# Side-chain swaps in an antibody Fv against tRNA-specific adenosine deaminase

The starting design is an antibody Fv that sits across the N-terminal region and neighbouring loops and strands of its target, tRNA-specific adenosine deaminase from Pseudomonadota. All structures and binding outcomes here are computed predictions, and none comes from an experiment.

Target sequence: MWSHEQYMKLALEQARLAYQKEEVPVGAVLVASDGTILAESHNQVMTLNDPTAHAEIQVIKQACQQVNNYRLNDCFLYVTLEPCTMCLGAIFQTRLAYLVYGANEPKTGACGSIVNLGGNSHINHHTRVISGVLKQDCSQILTDFFKLRRQRKHGEKLR

Starting design: VH: QVQLVQSGAEVKKPGSSVKVSCKASGYTDPNQKINWVRQAPGQGLEYLGIIDPRVGMTNYNEKFKGRVTITADKSTSTAYMELSSLRSEDTAVYYCARDNFDYKKLKPGNMVWGQGTMVTVSS VL: DVVMTQSPLSLPVTLGQPASISCRSSQSLLLSENLTELYWFQQRPGQSPRRLIYQGSNRDSGVPDRFSGSGSGTDFTLKISRVEAEDVGVYYCMQKFQDELTFGQGTKLEIK

Predicted structure:
Amino acid sequence: MWSHEQYMKLALEQARLAYQKEEVPVGAVLVASDGTILAESHNQVMTLNDPTAHAEIQVIKQACQQVNNYRLNDCFLYVTLEPCTMCLGAIFQTRLAYLVYGANEPKTGACGSIVNLGGNSHINHHTRVISGVLKQDCSQILTDFFKLRRQRKHGEKLR
Amino acid sequence: QVQLVQSGAEVKKPGSSVKVSCKASGYTDPNQKINWVRQAPGQGLEYLGIIDPRVGMTNYNEKFKGRVTITADKSTSTAYMELSSLRSEDTAVYYCARDNFDYKKLKPGNMVWGQGTMVTVSS
Amino acid sequence: DVVMTQSPLSLPVTLGQPASISCRSSQSLLLSENLTELYWFQQRPGQSPRRLIYQGSNRDSGVPDRFSGSGSGTDFTLKISRVEAEDVGVYYCMQKFQDELTFGQGTKLEIK
Repeated sequence: MWSHEQYMKLALEQARLAYQKEEVPVGAVLVASDGTILAESHNQVMTLNDPTAHAEIQVIKQACQQVNNYRLNDCFLYVTLEPCTMCLGAIFQTRLAYLVYGANEPKTGACGSIVNLGGNSHINHHTRVISGVLKQDCSQILTDFFKLRRQRKHGEKLR
Repeated sequence: QVQLVQSGAEVKKPGSSVKVSCKASGYTDPNQKINWVRQAPGQGLEYLGIIDPRVGMTNYNEKFKGRVTITADKSTSTAYMELSSLRSEDTAVYYCARDNFDYKKLKPGNMVWGQGTMVTVSS
Repeated sequence: DVVMTQSPLSLPVTLGQPASISCRSSQSLLLSENLTELYWFQQRPGQSPRRLIYQGSNRDSGVPDRFSGSGSGTDFTLKISRVEAEDVGVYYCMQKFQDELTFGQGTKLEIK
């Protein structure tokens, strides 16, 4: 099992792929207990015209297909951004041992930003939450992405 | 059934380098992790490092950082360990070992070992 | 730097009797509530090493149930309930905690 930081670097590489596709740059990696990588993916909401195609949902689907099971006990999910309520719901259904995230999401984050579902023992029975892994790097790619979006919007208005 | 076949024995001079190959045969996931371990004559086991070929991630024993390089070629199912700046104390049998994963049980599968490669460093 | 210390380093045992090998780490090997990064290996004379126990207490496929691993945190034990002639060899504990890879010194098991 590599360090949390090393796996988050892999999730960041997935986020960079999303950035290159002009998707919100969120990446994820799903890892088994011995460090075997079961899935890597990124946000594809616009590419797939699918509002549920978040990085977390994509790696959960891919990992479950690979193991032929809807439960991922003892697995670790690394995601560059604090999950929203939708993704946490999916995460709890898999019974992941650990959710590890980088940056906070002040608008939709459900691990303490707008609500704390990750800390609610009535709905989260199996998953421990770790925050702040490579927080600065995970925040920076989002900051850069939305800065680029503002520049493109200003360019469109000048036409 | 997976088997690991290592390259043959080598005799090297101090200051040179050695590159040992480890090829998997049979049915295998080309992305499973490859470990490298050595054993000097009459001594215990010593870990050199590990590679995850899926992502190219490596980790080396601190004792060997700067002298050891572990690589993998997924297209040939072959891993390599290169040790540079050889010394007489590097005389050892070098083993590769493949971690397997049982996707259906979500647990480690069988670990497979190579036959070992004797490297002798002498002037 | 995680130091792994085995005891005893030499273990003569009578056939059919139990054997016990201790391993101590300089720091906790607990990665998560159910995940300990401790491993046990056997090396029979003239052979490549073989993994016996992974992640604290789990037997590898084909390892007889007379082998058991136990312990927590920093103190670990490999037990053989009834030693057989084929059990002769050297036994190693190993830690793989957060990319640090270290073997213990080895315990040579011999038949009296």

H: and L: mark the binder's heavy and light chains, and unprefixed residues belong to the target. Numbering runs sequentially along each chain and follows no antibody scheme.

CDR-H2 covers a largely hydrophobic patch formed by Trp2, Leu10 and Ile37. CDR-H3 stretches from the loop around Asp34 to Leu38, Gln66 and Leu72, while the light chain meets Met1, Trp2, Ser33, Phe76 and Tyr98. Each round tests one swap against the working design, the best variant so far.

## Round 1: H:Arg54→Ile

Q: What does H:Arg54→Ile do in CDR-H2?

A: Computed binding goes down sharply, and the swap is dropped. Arginine lies against Ile37 and hydrogen-bonds to its backbone. The isoleucine variant cannot be placed reliably on the target, so its contacts are unknown, but this position may need a long, positively charged side chain.

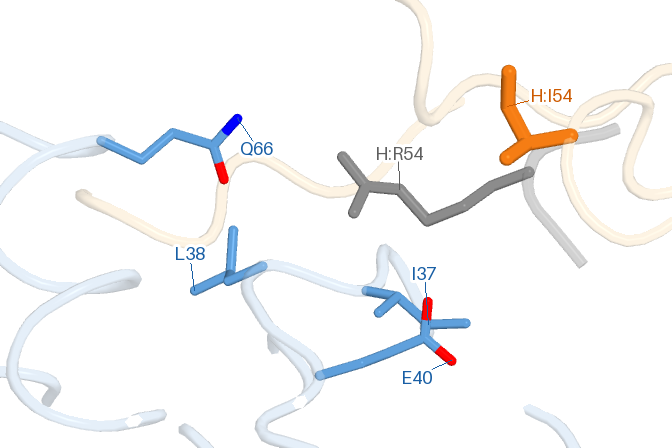
H:Arg54→Ile laid onto the earlier design's pose, with the old side chain gray, the new one orange, and target residues Ile37, Leu38, Glu40 and Gln66 blue. These views use one predicted model apiece and draw its polar contacts as dashes; only those that persist from model to model count as bonds in the text.

## Round 2: L:Asp99→Pro

Q: How does L:Asp99→Pro fare in CDR-L3?

A: Predicted affinity increases, and proline joins the working design. Both residues rest against Trp2. Elsewhere, H:Lys33 gains a salt bridge with Asp34 and a hydrogen bond to Thr36, L:Leu31 replaces L:Leu35 against Phe76, and L:Gln55 loses its bond to the Ser33 backbone. Proline may stiffen the loop in a shape that seats the Fv better.

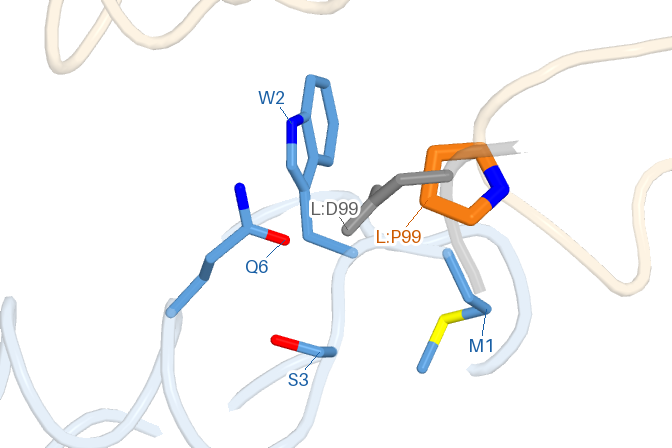
L:Asp99→Pro beside Met1, Trp2, Ser3 and Gln6.

## Round 3: L:Gln55→Arg

Q: What follows from L:Gln55→Arg in CDR-L2?

A: The swap is predicted to diminish binding greatly, so glutamine stays. Either residue hydrogen-bonds to Ser33. New contacts form elsewhere with Thr36, Asp74 and Met1, but the heavy chain loses packing at Ile37, Leu10 and Leu72. Fitting the longer, charged arginine may pull the binder away from those hydrophobic residues.

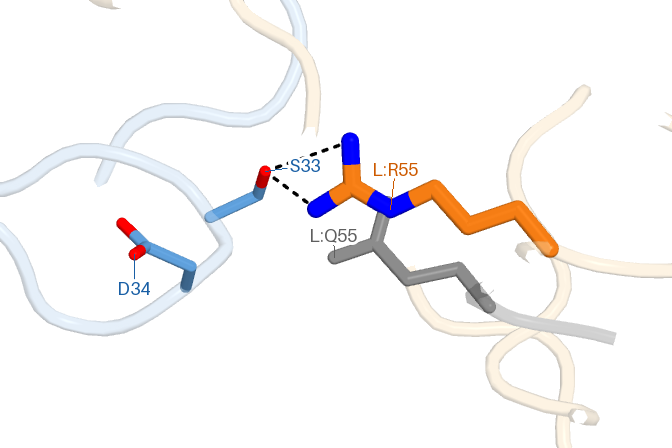
L:Gln55→Arg near Ser33 and Asp34.

## Round 4: H:Tyr103→Phe

Q: What happens when H:Tyr103→Phe removes a hydroxyl from CDR-H3?

A: Predicted affinity decreases, and tyrosine is kept. Tyrosine lies against Leu38, Gln66 and Val67. Phenylalanine trades Val67 for Thr36, and H:Pro108 leaves Asp34. The hydroxyl may help orient the ring, although it has no modelled hydrogen bond to the target here.

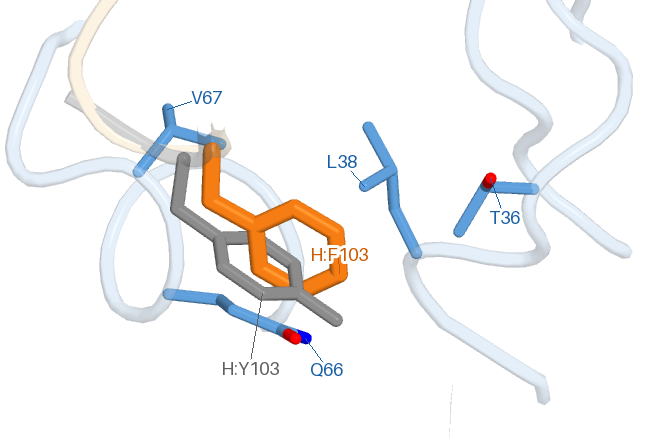
H:Tyr103→Phe with Thr36, Leu38, Gln66 and Val67.

## Round 5: H:Tyr103→Arg

Q: How does the same site respond to H:Tyr103→Arg?

A: Computed binding goes down, leaving the working design unchanged. Arginine touches Thr36 and hydrogen-bonds to Gln66 but gives up the packing against Leu38 and Val67. Heavy-chain contacts with Ile37 and Leu72 are also lost. A flexible, charged chain seems a poor substitute for a ring on this partly hydrophobic surface.

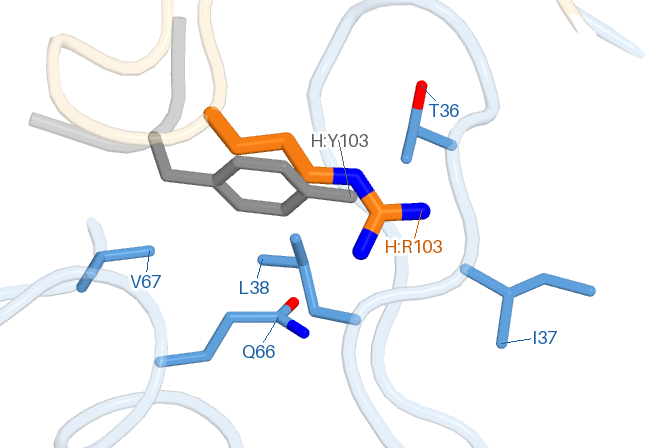
H:Tyr103→Arg among Thr36, Leu38, Gln66 and Val67.

## Round 6: H:Met57→Asp

Q: What is the effect of H:Met57→Asp in CDR-H2?

A: Predicted affinity decreases steeply, so methionine remains. It nestles against Trp2, Tyr7 and Leu10, whereas the aspartate variant has no dependable modelled position. A short, charged side chain would probably fill this hydrophobic patch poorly and be costly to bury away from water.

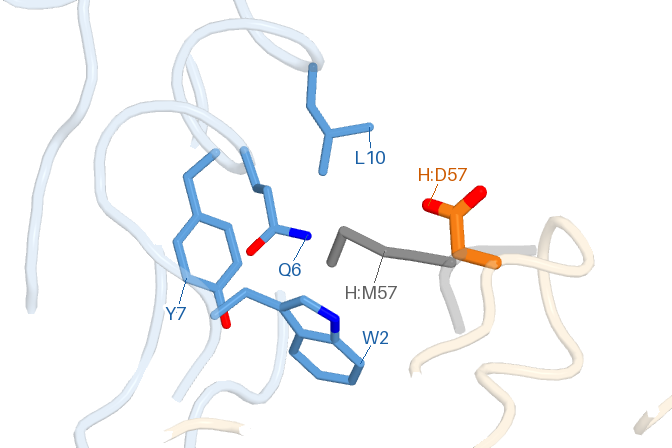
H:Met57→Asp laid onto the earlier design's pose, near Trp2, Gln6, Tyr7 and Leu10.

## Round 7: H:Arg54→Tyr

Q: What does H:Arg54→Tyr bring to CDR-H2?

A: It is predicted to diminish binding severely and is set aside. In the working design, arginine forms a salt bridge with Glu40 alongside its Ile37 contacts. How the tyrosine variant sits is uncertain. Neither tyrosine nor isoleucine can form that bridge, which suggests that the charge matters.

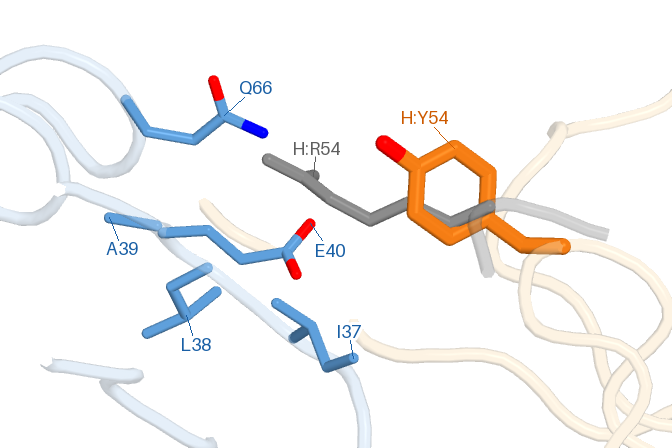
H:Arg54→Tyr near Ile37, Leu38, Ala39 and Glu40.

## Round 8: H:Tyr103→Trp

Q: How does CDR-H3 take the larger ring of H:Tyr103→Trp?

A: Computed binding goes down, and tyrosine stays. Tryptophan keeps Leu38 and Gln66 but misses Val67, while H:Leu106 loses Cys75 and H:Pro108 loses Asp34. The added bulk may displace the rest of the loop.

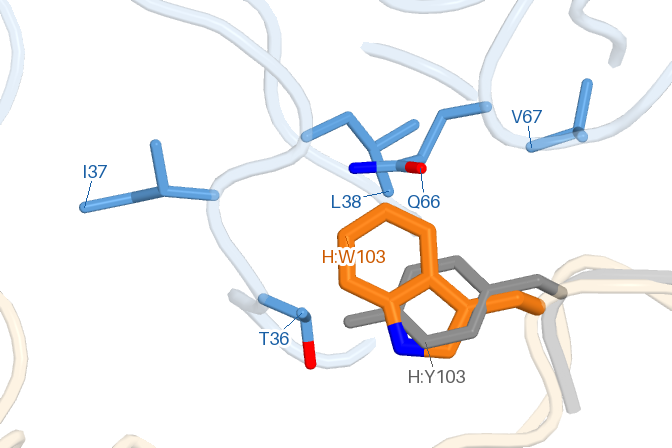
H:Tyr103→Trp beside Thr36, Leu38, Gln66 and Val67.

## Round 9: H:Asn59→His

Q: Where does H:Asn59→His in CDR-H2 lead?

A: Predicted affinity decreases, so the swap is discarded. Asparagine sits against Trp2, while histidine only grazes Trp2 and Gln6. Its ring may fit this spot less well than the compact amide.

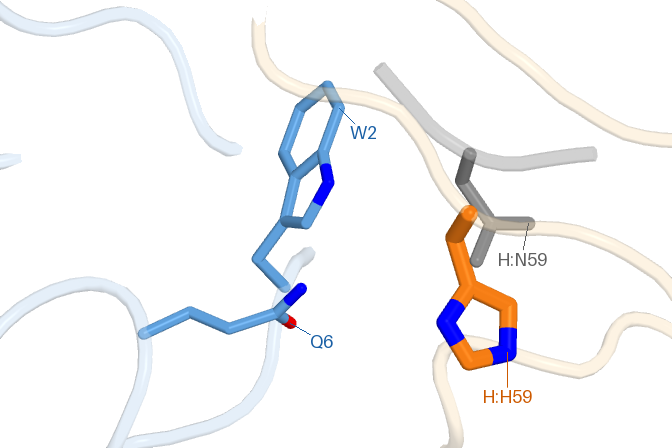
H:Asn59→His next to Trp2 and Gln6.

## Round 10: L:Pro99→Met

Q: What changes with L:Pro99→Met in CDR-L3?

A: Computed binding goes down a long way, and proline is retained. Methionine keeps the Trp2 contact and adds Met1, while the heavy chain gains contacts at Thr36 and Gln66. However, H:Lys33 loses Trp2 and H:Met57 loses Leu10. Proline outranks both a charged and a hydrophobic alternative, so its backbone constraint may be what counts.

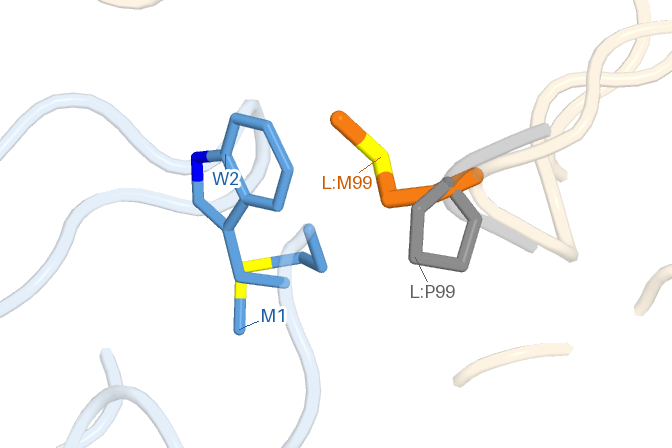
L:Pro99→Met with Met1 and Trp2.

## Round 11: H:Val55→Met

Q: How does H:Val55→Met play out in CDR-H2?

A: This swap is predicted to diminish binding, so valine stays. Valine touches Leu10 and Ile37. Methionine keeps Leu10 but leaves Ile37 for Trp2, Gln6 and Tyr7. Although H:Asp52 gains a hydrogen bond to Trp2, H:Lys33 loses its Trp2 packing, Asp34 salt bridge and Thr36 hydrogen bond. Those losses plausibly outweigh the longer side chain's reach.

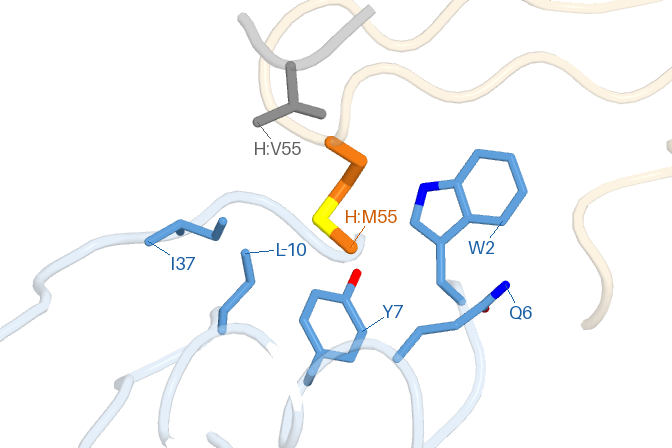
H:Val55→Met with the old binder laid onto the new pose, near Trp2, Tyr7, Leu10 and Ile37.

## Round 12: H:Asp52→Ile

Q: What results from H:Asp52→Ile in CDR-H2?

A: Computed binding goes up, and isoleucine enters the working design. Aspartate lies against Trp2, whereas isoleucine spans Trp2 and Ile37, probably a better match for these hydrophobic neighbours. H:Arg54 releases Ile37, H:Asn31 takes over hydrogen bonding to that residue's backbone, and L:Leu35 meets Asp74.

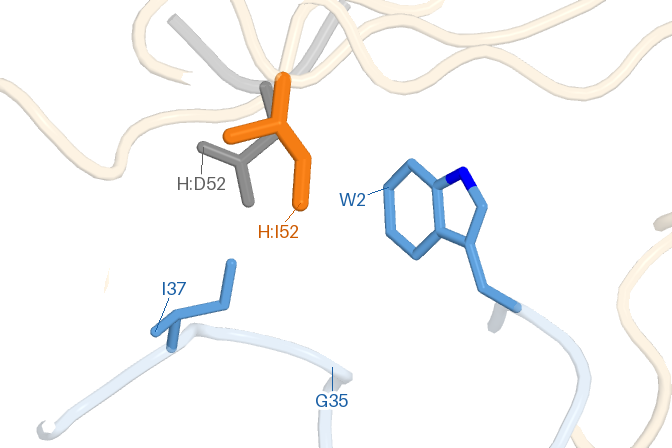
H:Asp52→Ile beside Trp2, Gly35 and Ile37.

## Round 13: H:Asn100→Gly

Q: What happens when H:Asn100→Gly removes a CDR-H3 side chain?

A: The swap is predicted to boost binding and is carried forward. Both residues only brush Asp34, so the contacts do not explain the gain. Glycine might let the loop adopt a less strained shape.

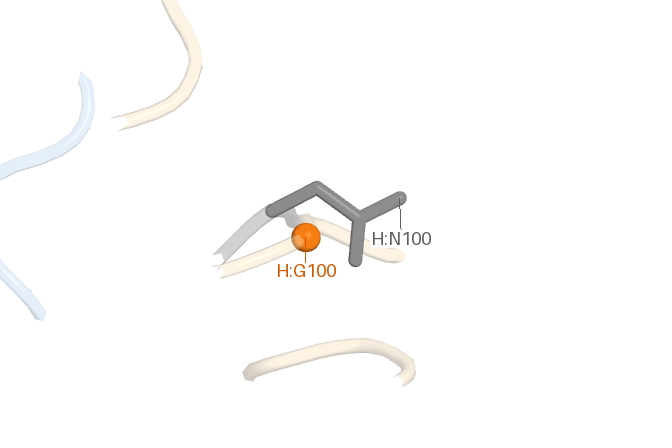
H:Asn100→Gly, with no target residue close enough to be drawn.

## Round 14: H:Tyr103→Ile

Q: How does H:Tyr103→Ile fare in CDR-H3?

A: Predicted affinity decreases sharply, and tyrosine remains. At this stage tyrosine touches Leu38 and Gln66. Isoleucine keeps both and adds Val67, and its loop neighbours gain contacts at Gln66 and Val67. Yet H:Lys33 loses Trp2, H:Ile52 loses Ile37 and H:Phe101 loses Leu38. The shorter, branched side chain may draw the loop toward Val67 at the expense of the central interface.

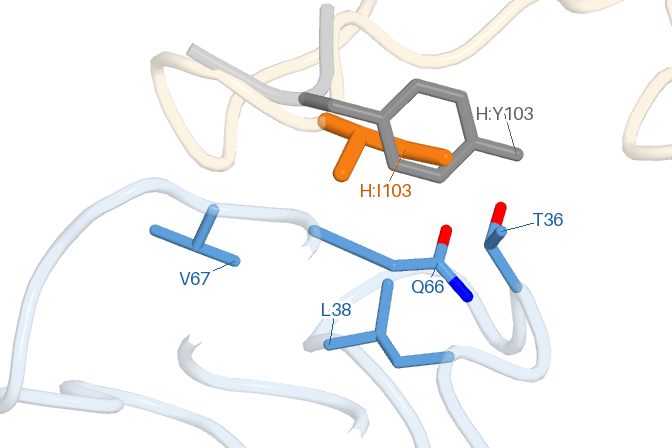
H:Tyr103→Ile with Thr36, Leu38, Gln66 and Val67.

## Round 15: H:Asn59→Ser

Q: What does H:Asn59→Ser do in CDR-H2?

A: Computed binding goes down, so asparagine is kept. It now hydrogen-bonds to Gln6 as well as touching Trp2, while serine retains only Trp2. The H:Thr58 backbone also loses its bond to Gln6 and L:Pro99 leaves Ser3, though CDR-H3 gains contacts with Val67 and Asn73. Serine may be too short to hold Gln6 in place.

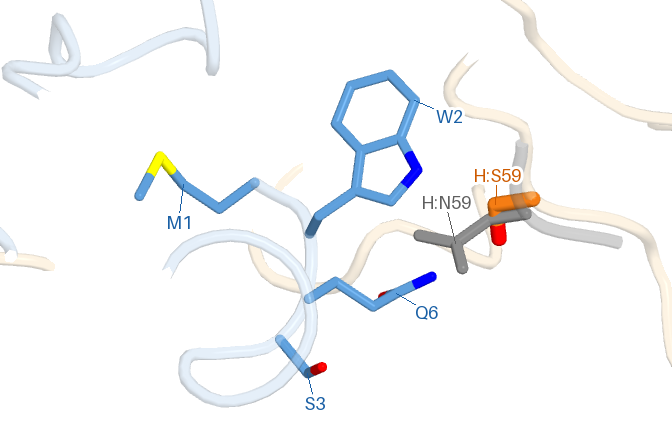
H:Asn59→Ser near Met1, Trp2, Ser3 and Gln6.

## The design with L:Asp99→Pro, H:Asp52→Ile and H:Asn100→Gly

The best design in the series combines these three swaps. Its predicted affinity is far above that of the start, and its interface is modelled with confidence.

Final design: VH: QVQLVQSGAEVKKPGSSVKVSCKASGYTDPNQKINWVRQAPGQGLEYLGIIIPRVGMTNYNEKFKGRVTITADKSTSTAYMELSSLRSEDTAVYYCARDGFDYKKLKPGNMVWGQGTMVTVSS VL: DVVMTQSPLSLPVTLGQPASISCRSSQSLLLSENLTELYWFQQRPGQSPRRLIYQGSNRDSGVPDRFSGSGSGTDFTLKISRVEAEDVGVYYCMQKFQPELTFGQGTKLEIK

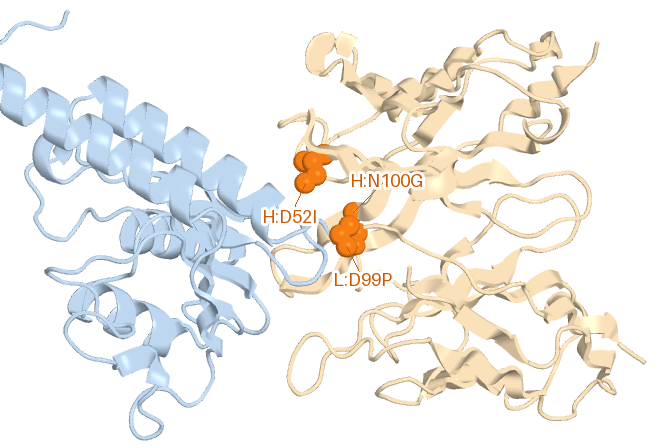
The whole final complex, with the target pale blue, the binder pale orange, and side chains that differ from the start as orange spheres.

## What this target wants from a binder

The predictions favor hydrophobic cover over Trp2, Tyr7, Leu10 and Ile37, supplied by H:Ile50, H:Ile52, H:Val55 and H:Met57. Around that patch they favor matched polar partners: H:Lys33 for Asp34 and Thr36, H:Arg54 for Glu40, and the neutral amides H:Asn59 for Gln6 and L:Gln55 for Ser33.

In CDR-H3, the rings of H:Phe101 and H:Tyr103 cover Leu38, while H:Leu106 meets Leu72 and Cys75. H:Tyr103 outranks every replacement tried, including other aromatics. L:Pro99, against the target's N-terminus, and H:Gly100 are also favored, possibly for their effects on loop shape.

The predictions weigh most heavily against replacing H:Met57 with an acid, H:Arg54 with an uncharged residue, H:Tyr103 with isoleucine, L:Gln55 with arginine or L:Pro99 with methionine. They also disfavor lengthening H:Val55 or resizing H:Asn59. Extra contacts at the swapped position can come with lower predicted affinity when the hold on Trp2 and its surroundings loosens elsewhere.